Substitutions in an antibody Fv against an adenylate-forming enzyme

The target was a class I adenylate-forming enzyme family protein from Actinomycetes.

Target sequence: MGRFDEDGYLYVVDRMKDLIIRGGFNVFPRDVEDALLEHDAVAAAAVVGVPDEKSGEEVVAVVALHPGASAGGEDLVAFAQDRLARYKYPREVRIVEAIPLTSVGKTDRKAVRALVRG

Starting Fv, with each chain numbered sequentially: VH: EVQLVESGGGLMRPGGSLKLSCAASGFTFSDSEFSWVRQTPEKRLEWVAYIRYTEYFTYYADTEKGRFTISRDNAKNTLYLQLSSLKIEDTAMYYCVREDILLNDGAYWGQGTSVTVSS VL: DIKMTQSPSSMYASLGERVTFTCKASQDIDNFVSWFQQRPGKSPKTLIYRASKLDDGVPSRFSGSGSGQDYSLTISSLEYEDMGVYFCLQDFMMPLTFGGGTKLELK

A model of the two together, with the target as the first chain:
């Protein structure tokens, strides 16, 4: 169920379609992305849910670093764990050259999910 | 029936090394996450290290960072804690604990193995 | 780190009494609290997880409650086998942290 006006209703529905349900917990990609962006090396982050046999969905992040920066995926997972409740932490952080974008310049989460599977 | 059996404890001098083992049965080991928790002689419980169901991700208490290594062998259903550069304050009962916040299940504790560090 | 404060450090109670243990977190931990019992000479055993869920095989005289920062464990009618030390744990954020424990002794 949405809010009173059409824009408010569509906004709520759009945010809900990105929702990750991990072991019965609601994880919003923005919460995890914001935590990762606190790291000095992180230029951009995209978080998606992927199928997982044990939890239904699992939280996976894709990160692009600032030019010249150095950080490992495991270090970024640990960084996120220091800042997020345990049920929200990313299972994995992958370092990529650029975050896939749609034709209008927004994060292409479908492309991100495909990248994580491949 | 879930079982966790720790072993490998003993009497050590400062600076020594010791490897603790935890043999697991009664559940799917490879799908489980674990911690090591120790209980000091003063009876305080201190979390030491955590490992996800893959061996590539671990997390350590700040006081143990760089000295202890948690690992697992899924083929042998065994969890390990390598203790290095032992100090007198590492004297404790060491427990293997199956705990996973994503599962709707209570933590399961082993019986513990004793480590004593004295000069 | 999230600090878990248990008080008192020890208490005395008679058989059949209602006993309540308290645990206070230094921040909201959204019910990610477990309670453990450690009988003399034994390893800890889970009683309650997620603030209020009774672990398998635990007698129904044990119950957990609370929210936010304040959590309680209650024994509705104390039995002799309930003597020991009671610990709380937050598993909301790393590092995992325990309360200092409350020792329960027979009056």
């Amino acid at each position: 169920m949405g809010r009173f006006d059409e824009d408010g209703y569509l906004y709520v529905v759009d945010r809900m379609k990105d929702l990750i349900i991990r072991g019965g917990f609601n994880v919003f990609p923005r919460d995890v992305e914001d935590a990762l962006l606190e790291h000095d090396a992180v230029a951009a982050a995209a978080v998606v849910g992927v199928p997982d046999e044990k939890s239904g969905e699992e939280v996976v992040a894709v990160v692009a670093l600032h030019p010249g920066a150095s950080a490992g995926g495991e270090d970024l997972v640990a960084f996120a764990q220091d800042r997020l409740a345990r049920y929200k932490y990313p299972r994995e952080v992958r370092i990529v050259e650029a975050i896939p974008l749609t034709s209008v310049g927004k994060t292409d989460r479908k492309a991100v999910r495909a990248l994580v599977r491949g | 029936e879930v079982q966790l059996v720790e072993s490998g404890g003993g009497l050590m001098r400062p600076g020594g090394s010791l490897k603790l083992s935890c043999a697991a049965s009664g559940f799917t080991f490879s799908d489980s996450e674990f911690s090591w928790v120790r209980q000091t002689p003063e009876k305080r419980l201190e979390w030491v290290a955590y490992i996800r169901y893959t061996e590539y991700f671990t997390y350590y208490a700040d006081t143990e960072k760089g000295r202890f290594t948690i690992s697992r062998d899924n083929a042998k259903n065994t969890l390990y804690l390598q203790l290095s550069s032992l100090k007198i304050e590492d004297t404790a009962m060491y427990y293997c604990v199956r705990e996973d916040i994503l599962l709707n299940d209570g933590a399961y504790w082993g019986q513990g193995t004793s480590v004593t560090v004295s000069s | 780190d999230i600090k878990m404060t248990q008080s008192p450090s020890s208490m005395y109670a008679s058989l059949g009494e209602r006993v309540t243990f308290t645990c206070k977190a230094s921040q909201d931990i959204d019910n990610f609290v477990s309670w453990f019992q450690q009988r003399p000479g034994k390893s800890p055993k889970t009683l309650i997880y997620r603030a209020s869920k009774l672990d398998d095989g635990v007698p129904s005289r044990f119950s957990g409650s609370g929210s936010g920062q304040d959590y309680s464990l209650t024994i509705s009618s104390l039995e002799y086998e309930d003597m020991g030390v009671y610990f709380c744990l937050q598993d909301f954020m790393m590092p995992l942290t325990f309360g200092g424990g409350t020792k329960l002794e027979l009056k």

All structures and binding changes described here were predicted by computation, not measured in an experiment.

The first candidate carried VH p.Tyr50Ile/p.Leu102Pro and was predicted to diminish binding greatly relative to the starting design, which served as the template until a candidate bettered it. VH Leu102, in CDR-H3, had rested against target Arg22 and Phe25, while VH Tyr50, in CDR-H2, had only grazed target Gln81, Arg86 and Tyr89. The candidate could not be placed reliably on the target. Proline restricts the backbone and may have distorted CDR-H3, but the effects of the two substitutions could not be separated. Neither was kept.

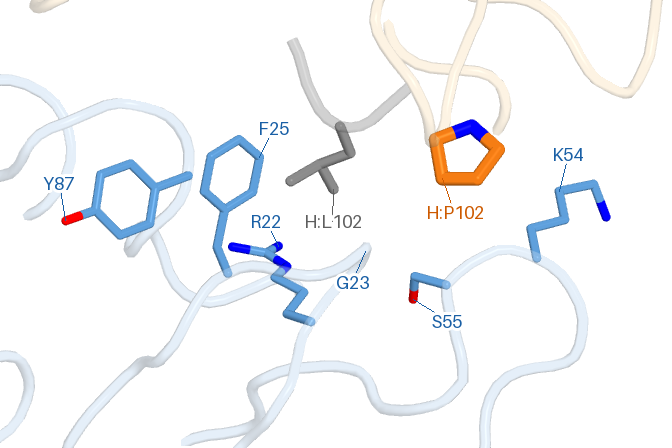
VH p.Leu102Pro is overlaid on the template's pose, with the old side chain gray, the new one orange and target residues, including Arg22 and Phe25, blue. Here and below, any dashes link polar atoms that lie close in one sampled model; a bond that most other predictions lack is treated as absent in the text.

With VL p.Phe92Ile, in CDR-L3, the modelled interface deteriorated sharply. The phenylalanine had lain against target Ala85, and its backbone had formed a hydrogen bond with the backbone of target Arg86. No dependable binding geometry emerged for the candidate. Isoleucine branches close to the main chain, so it may have disturbed that backbone pairing as well as removing a flat packing surface. The template stayed unchanged.

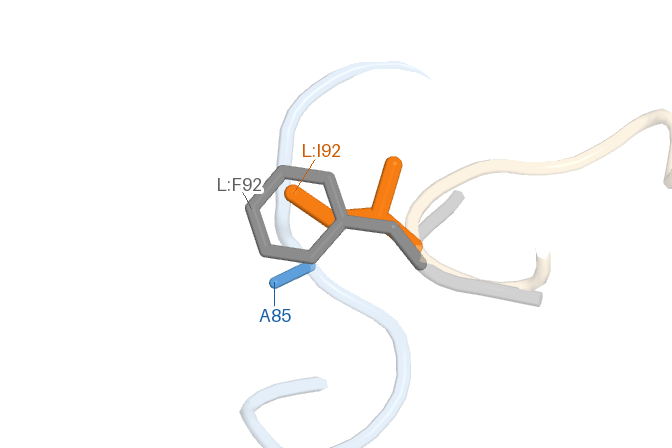
VL p.Phe92Ile is superimposed on the template's pose beside target Ala85.

VH p.Leu102Val was expected to reduce affinity severely and was set aside. Where leucine had reached the target strand residues Arg22 and Phe25, valine left the position of the Fv uncertain. Valine is also hydrophobic but is shorter and branches earlier, which suggested that reach and shape mattered here. Losing this leucine might therefore have been enough to account for the first candidate's result too.

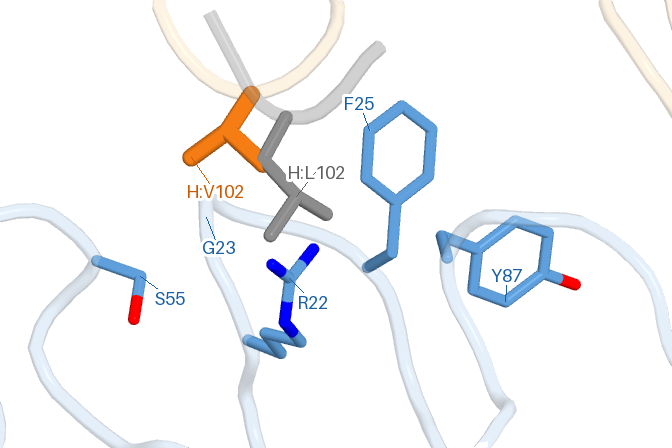
VH p.Leu102Val is shown with target Arg22, Gly23, Phe25, Ser55 and Tyr87.

The CDR-L3 substitution VL p.Met94Tyr was predicted to stabilize the complex. Methionine had packed only against target Arg86. Tyrosine preserved that contact and extended to target Gln81, in a helix, and Tyr89, in the following loop. A broad, rigid ring with a polar tip plausibly fitted this partly aromatic, partly polar surface better than a slender, flexible chain did. This candidate became the template.

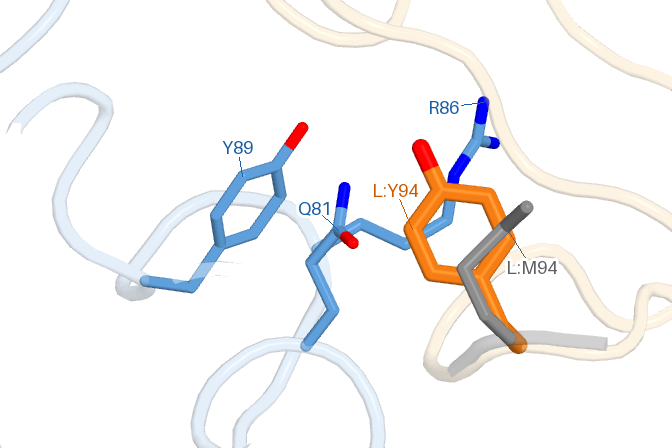
VL p.Met94Tyr appears alongside target Gln81, Arg86 and Tyr89.

Next, VL p.Phe32Tyr/p.Leu96Ile was predicted to destabilize the complex substantially. In the template, VL Phe32 of CDR-L1 sat against the rings of target Phe25 and Tyr87, and VL Leu96 of CDR-L3 met target Arg86. The candidate gave no trustworthy pose from which to read new contacts. An added hydroxyl may have been hard to accommodate, or the shifted branch may have fitted poorly beside the arginine, but neither substitution was tested alone. Both were dropped.

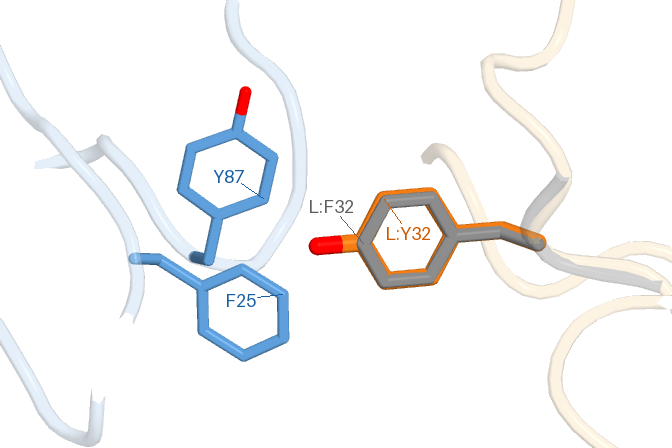
VL p.Phe32Tyr is laid onto the template's pose near target Phe25 and Tyr87.

VH p.Tyr53Pro, in CDR-H2, was expected to reduce affinity. The template's tyrosine leaned on target Lys54, whereas proline made no lasting contact with the target. A hydrogen bond appeared between VL Tyr94 and target Arg86 but evidently did not compensate. The cost probably came from removing a ring that could cover the lysine's hydrocarbon stem, or from constraining the loop. VH Tyr53 was retained.

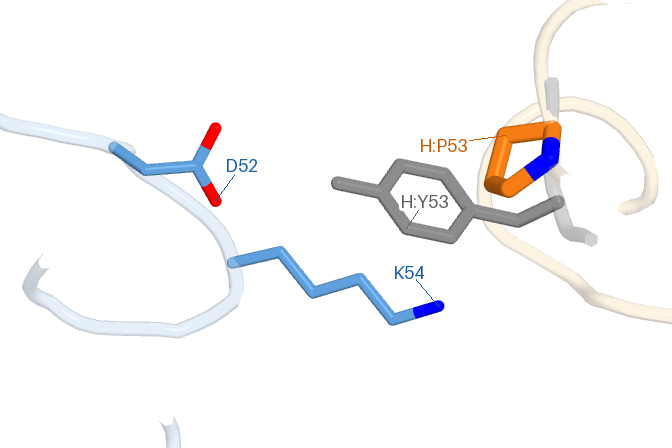
VH p.Tyr53Pro is drawn with target Asp52 and Lys54.

When the candidate carried VH p.Asp31Asn/VL p.Asp30Glu, the modelled interface improved. In CDR-H1, VH residue 31 formed a backbone hydrogen bond to target Lys54 both before and after losing its charge. In CDR-L1, VL Asp30 had scarcely reached target Tyr87, but glutamate, longer by a methylene group, made a hydrogen bond to it. VH Ile101 also gained packing against that tyrosine. The added reach offered a plausible explanation, although neither substitution could be credited separately. Both entered the template.

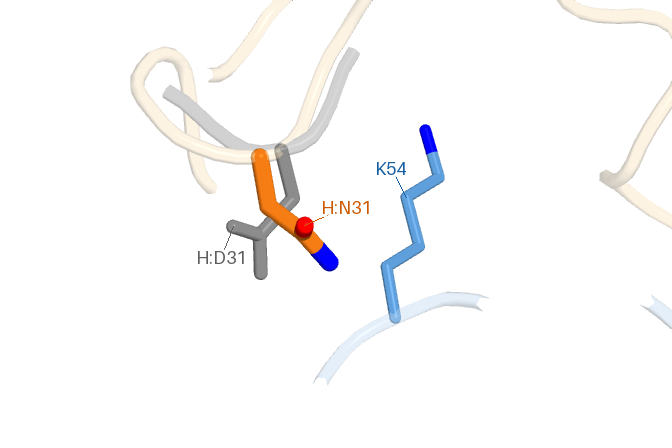
VH p.Asp31Asn is seen next to target Lys54.

For VL p.Asp91Trp, in CDR-L3, binding was predicted to diminish markedly. Aspartate and tryptophan each made only glancing contact with target Arg86, but the Fv shifted on the target. VH Arg52 lost its salt bridge to target Glu58, and VH Tyr53 lost a hydrogen bond to target Asp52. An unfavorable approach between the positive charges of VH Arg52 and target Arg22 also disappeared, apparently without offsetting those losses. A substitution in one chain had thus altered contacts made by the other, and it was rejected.

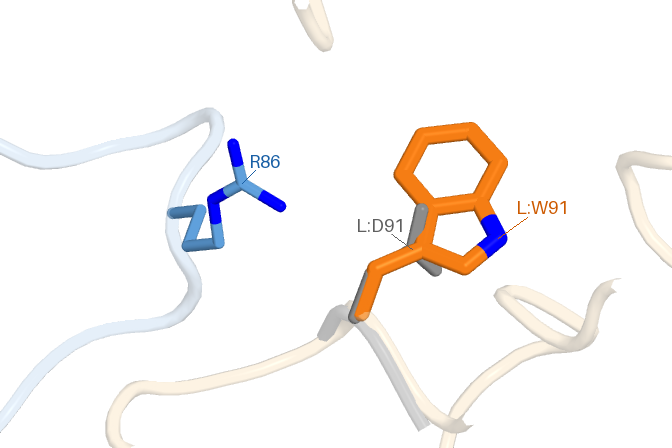
VL p.Asp91Trp is displayed with target Arg86.

The CDR-H3 substitution VH p.Asp100Tyr was predicted to destabilize the complex greatly. Aspartate had formed a salt bridge with target Lys54, and the neutral, bulkier tyrosine found no stable partner. Elsewhere, VH Ile101 lost its packing against target Arg86 and Tyr87, and VH Phe57 came away from target Val77. The charge pair may therefore have helped to position more of the interface than its immediate surroundings. The template kept its aspartate.

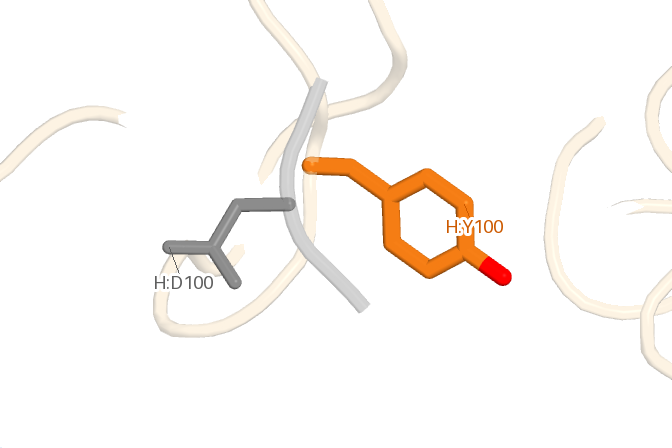
VH p.Asp100Tyr is shown with the template overlaid on the candidate's pose and no target residue near enough to draw.

VL p.Tyr94Phe was expected to reduce affinity. Without the hydroxyl, the ring still lay against target Arg86 and Tyr89 but no longer against Gln81. New packing between VH Leu102 and target Ser55 did not make up the difference. The comparison suggested that tyrosine's polar tip contributed something beyond the ring itself, and tyrosine stayed.

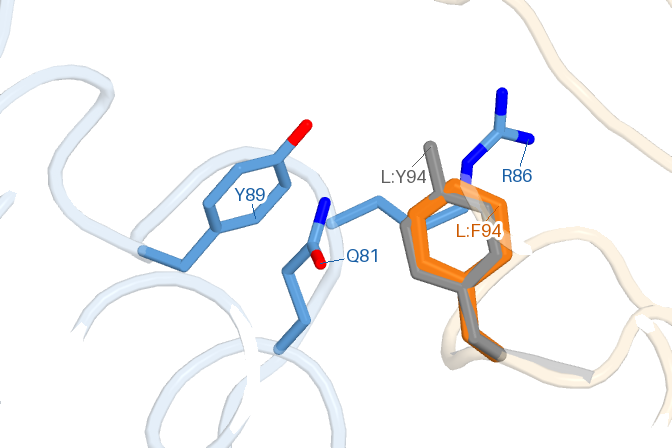
VL p.Tyr94Phe is pictured among target Gln81, Arg86 and Tyr89.

At the same position, VL p.Tyr94Leu made the modelled interface deteriorate severely and was not adopted. Leucine maintained contact with target Gln81 and Arg86 but lost Tyr89. Of the side chains tried here, only the aromatic ones packed against target Tyr89, and only tyrosine reached Gln81 as well. Spanning the whole patch seemed to be its advantage over methionine, phenylalanine and leucine alike.

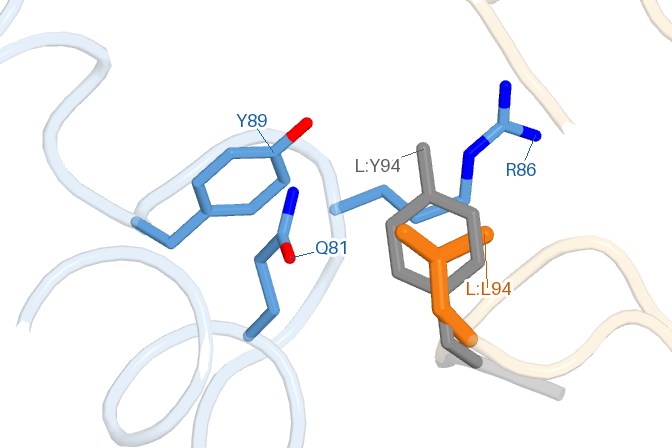
Target Gln81, Arg86 and Tyr89 accompany this view of VL p.Tyr94Leu.

VH p.Phe57Leu, in CDR-H2, was predicted to boost binding. Phenylalanine had contacted target Val77 and Arg91. Leucine kept the arginine contact and exchanged the helix residue Val77 for the loop residue Tyr89, while nearby VH Tyr59 gained packing against target Asp82. The smaller side chain may have let this part of CDR-H2 settle more closely onto the target. The substitution was carried into the template.

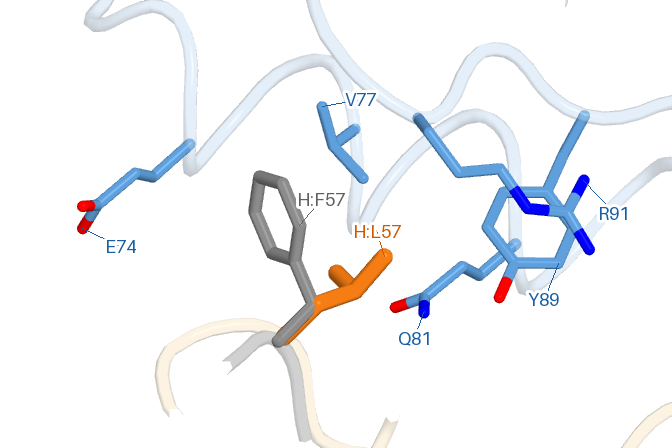
VH p.Phe57Leu is shown amid target Glu74, Val77, Gln81, Tyr89 and Arg91.

The candidate bearing VL p.Asp91Ser was expected to reduce affinity considerably. In place of aspartate's marginal contact with target Arg86, serine formed a backbone hydrogen bond to target Asn26, but the Fv moved and VL Tyr94 parted from target Gln81. Since both a large and a small replacement had shifted the pose, bulk alone was an unlikely cause. Aspartate's charge or its support of the loop may have helped to orient the Fv, and it remained in the template.

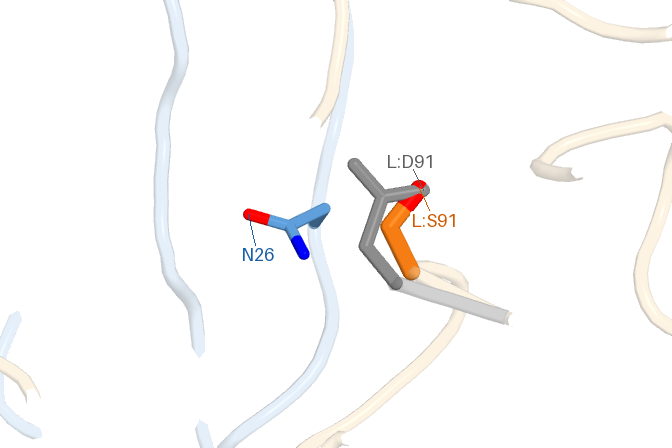
VL p.Asp91Ser appears near target Asn26, with the template superimposed on the candidate's pose.

With VL p.Phe32Leu, predicted binding was essentially unchanged. Leucine lay against target Phe25 and Tyr87, as phenylalanine had. A hydrophobic side chain of suitable size therefore seemed sufficient, even against aromatic partners. Tyrosine had been tried here only alongside another substitution, so tolerance of a hydroxyl remained unknown. With no clear gain, the template kept phenylalanine.

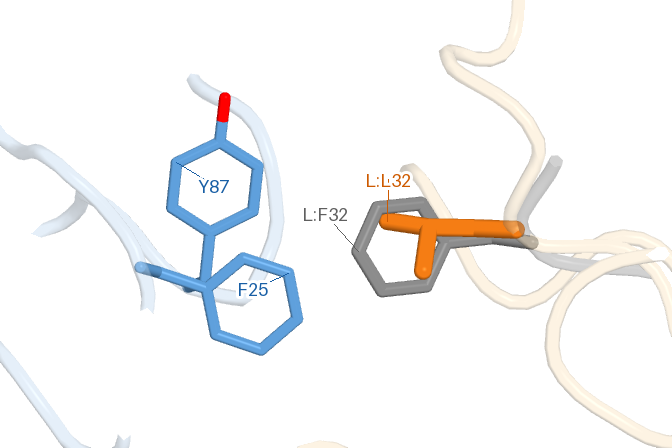
VL p.Phe32Leu is drawn beside target Phe25 and Tyr87.

VH p.Tyr50Ala was predicted to destabilize the complex strongly and was discarded. Tyrosine had merely brushed target Arg86 and Tyr89, alanine made no persistent contact, and VL Asp91 gained a backbone hydrogen bond to target Arg86. These contacts did not explain so large an effect. The ring may have supported neighboring binding loops, a role that the earlier isoleucine could also have compromised.

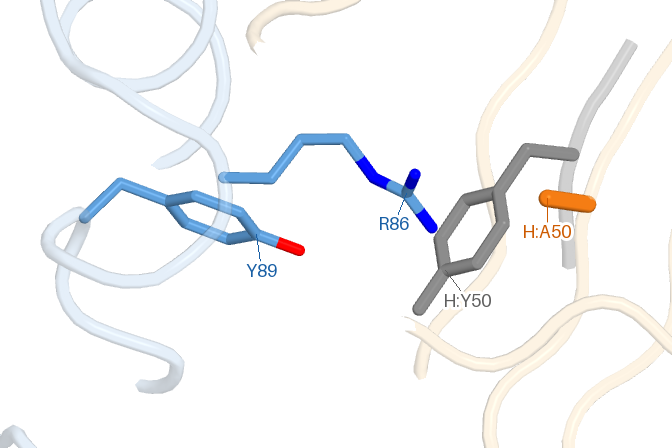
VH p.Tyr50Ala is presented with target Arg86 and Tyr89.

The best design overall combined VH p.Asp31Asn/p.Phe57Leu with VL p.Asp30Glu/p.Met94Tyr. Together these substitutions were expected to enhance affinity greatly over the starting Fv, and the interface was modelled with confidence.

Final sequence: VH: EVQLVESGGGLMRPGGSLKLSCAASGFTFSNSEFSWVRQTPEKRLEWVAYIRYTEYLTYYADTEKGRFTISRDNAKNTLYLQLSSLKIEDTAMYYCVREDILLNDGAYWGQGTSVTVSS VL: DIKMTQSPSSMYASLGERVTFTCKASQDIENFVSWFQQRPGKSPKTLIYRASKLDDGVPSRFSGSGSGQDYSLTISSLEYEDMGVYFCLQDFMYPLTFGGGTKLELK

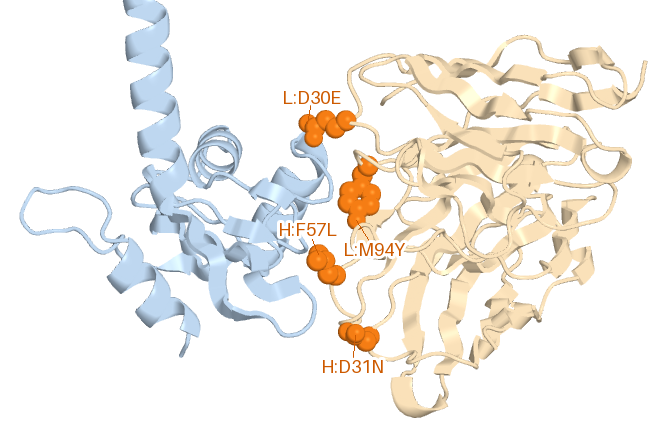
The whole final complex is shown with the target pale blue, the Fv pale orange and the side chains that differ from the start as orange spheres.

The predictions favored a binder that enclosed the target segment from Gln81 to Arg91. Target Arg86 was met by an acidic partner at VH Glu99, a backbone hydrogen bond from VL Phe92, and packing from VL Tyr94 and Leu96. Tyrosine was preferred at VL position 94, where it bridged target Gln81, Arg86 and Tyr89 and, in the final model, hydrogen bonded to Tyr89. Leucine was preferred to phenylalanine at VH position 57, against target Tyr89 and Arg91. Polar groups completed this region, with VH Tyr59 hydrogen bonding to target Asp82 and VL Glu30 to target Tyr87, although the glutamate was assessed only together with VH Asn31.

Around target Phe25, the predictions favored hydrophobic side chains: leucine at VH position 102 and either phenylalanine or leucine at VL position 32. Target Lys54 was best served by an acid at VH position 100 and a tyrosine at VH position 53, while VH Arg52 supplied a positive partner for target Glu58. They disfavored the prolines tried in the VH loops, early-branching side chains at VH position 102 and VL position 92, and replacement of VH Asp100. They also argued against trimming VH Tyr50 or replacing VL Asp91, both of which mattered to predicted binding far more than their faint contacts suggested.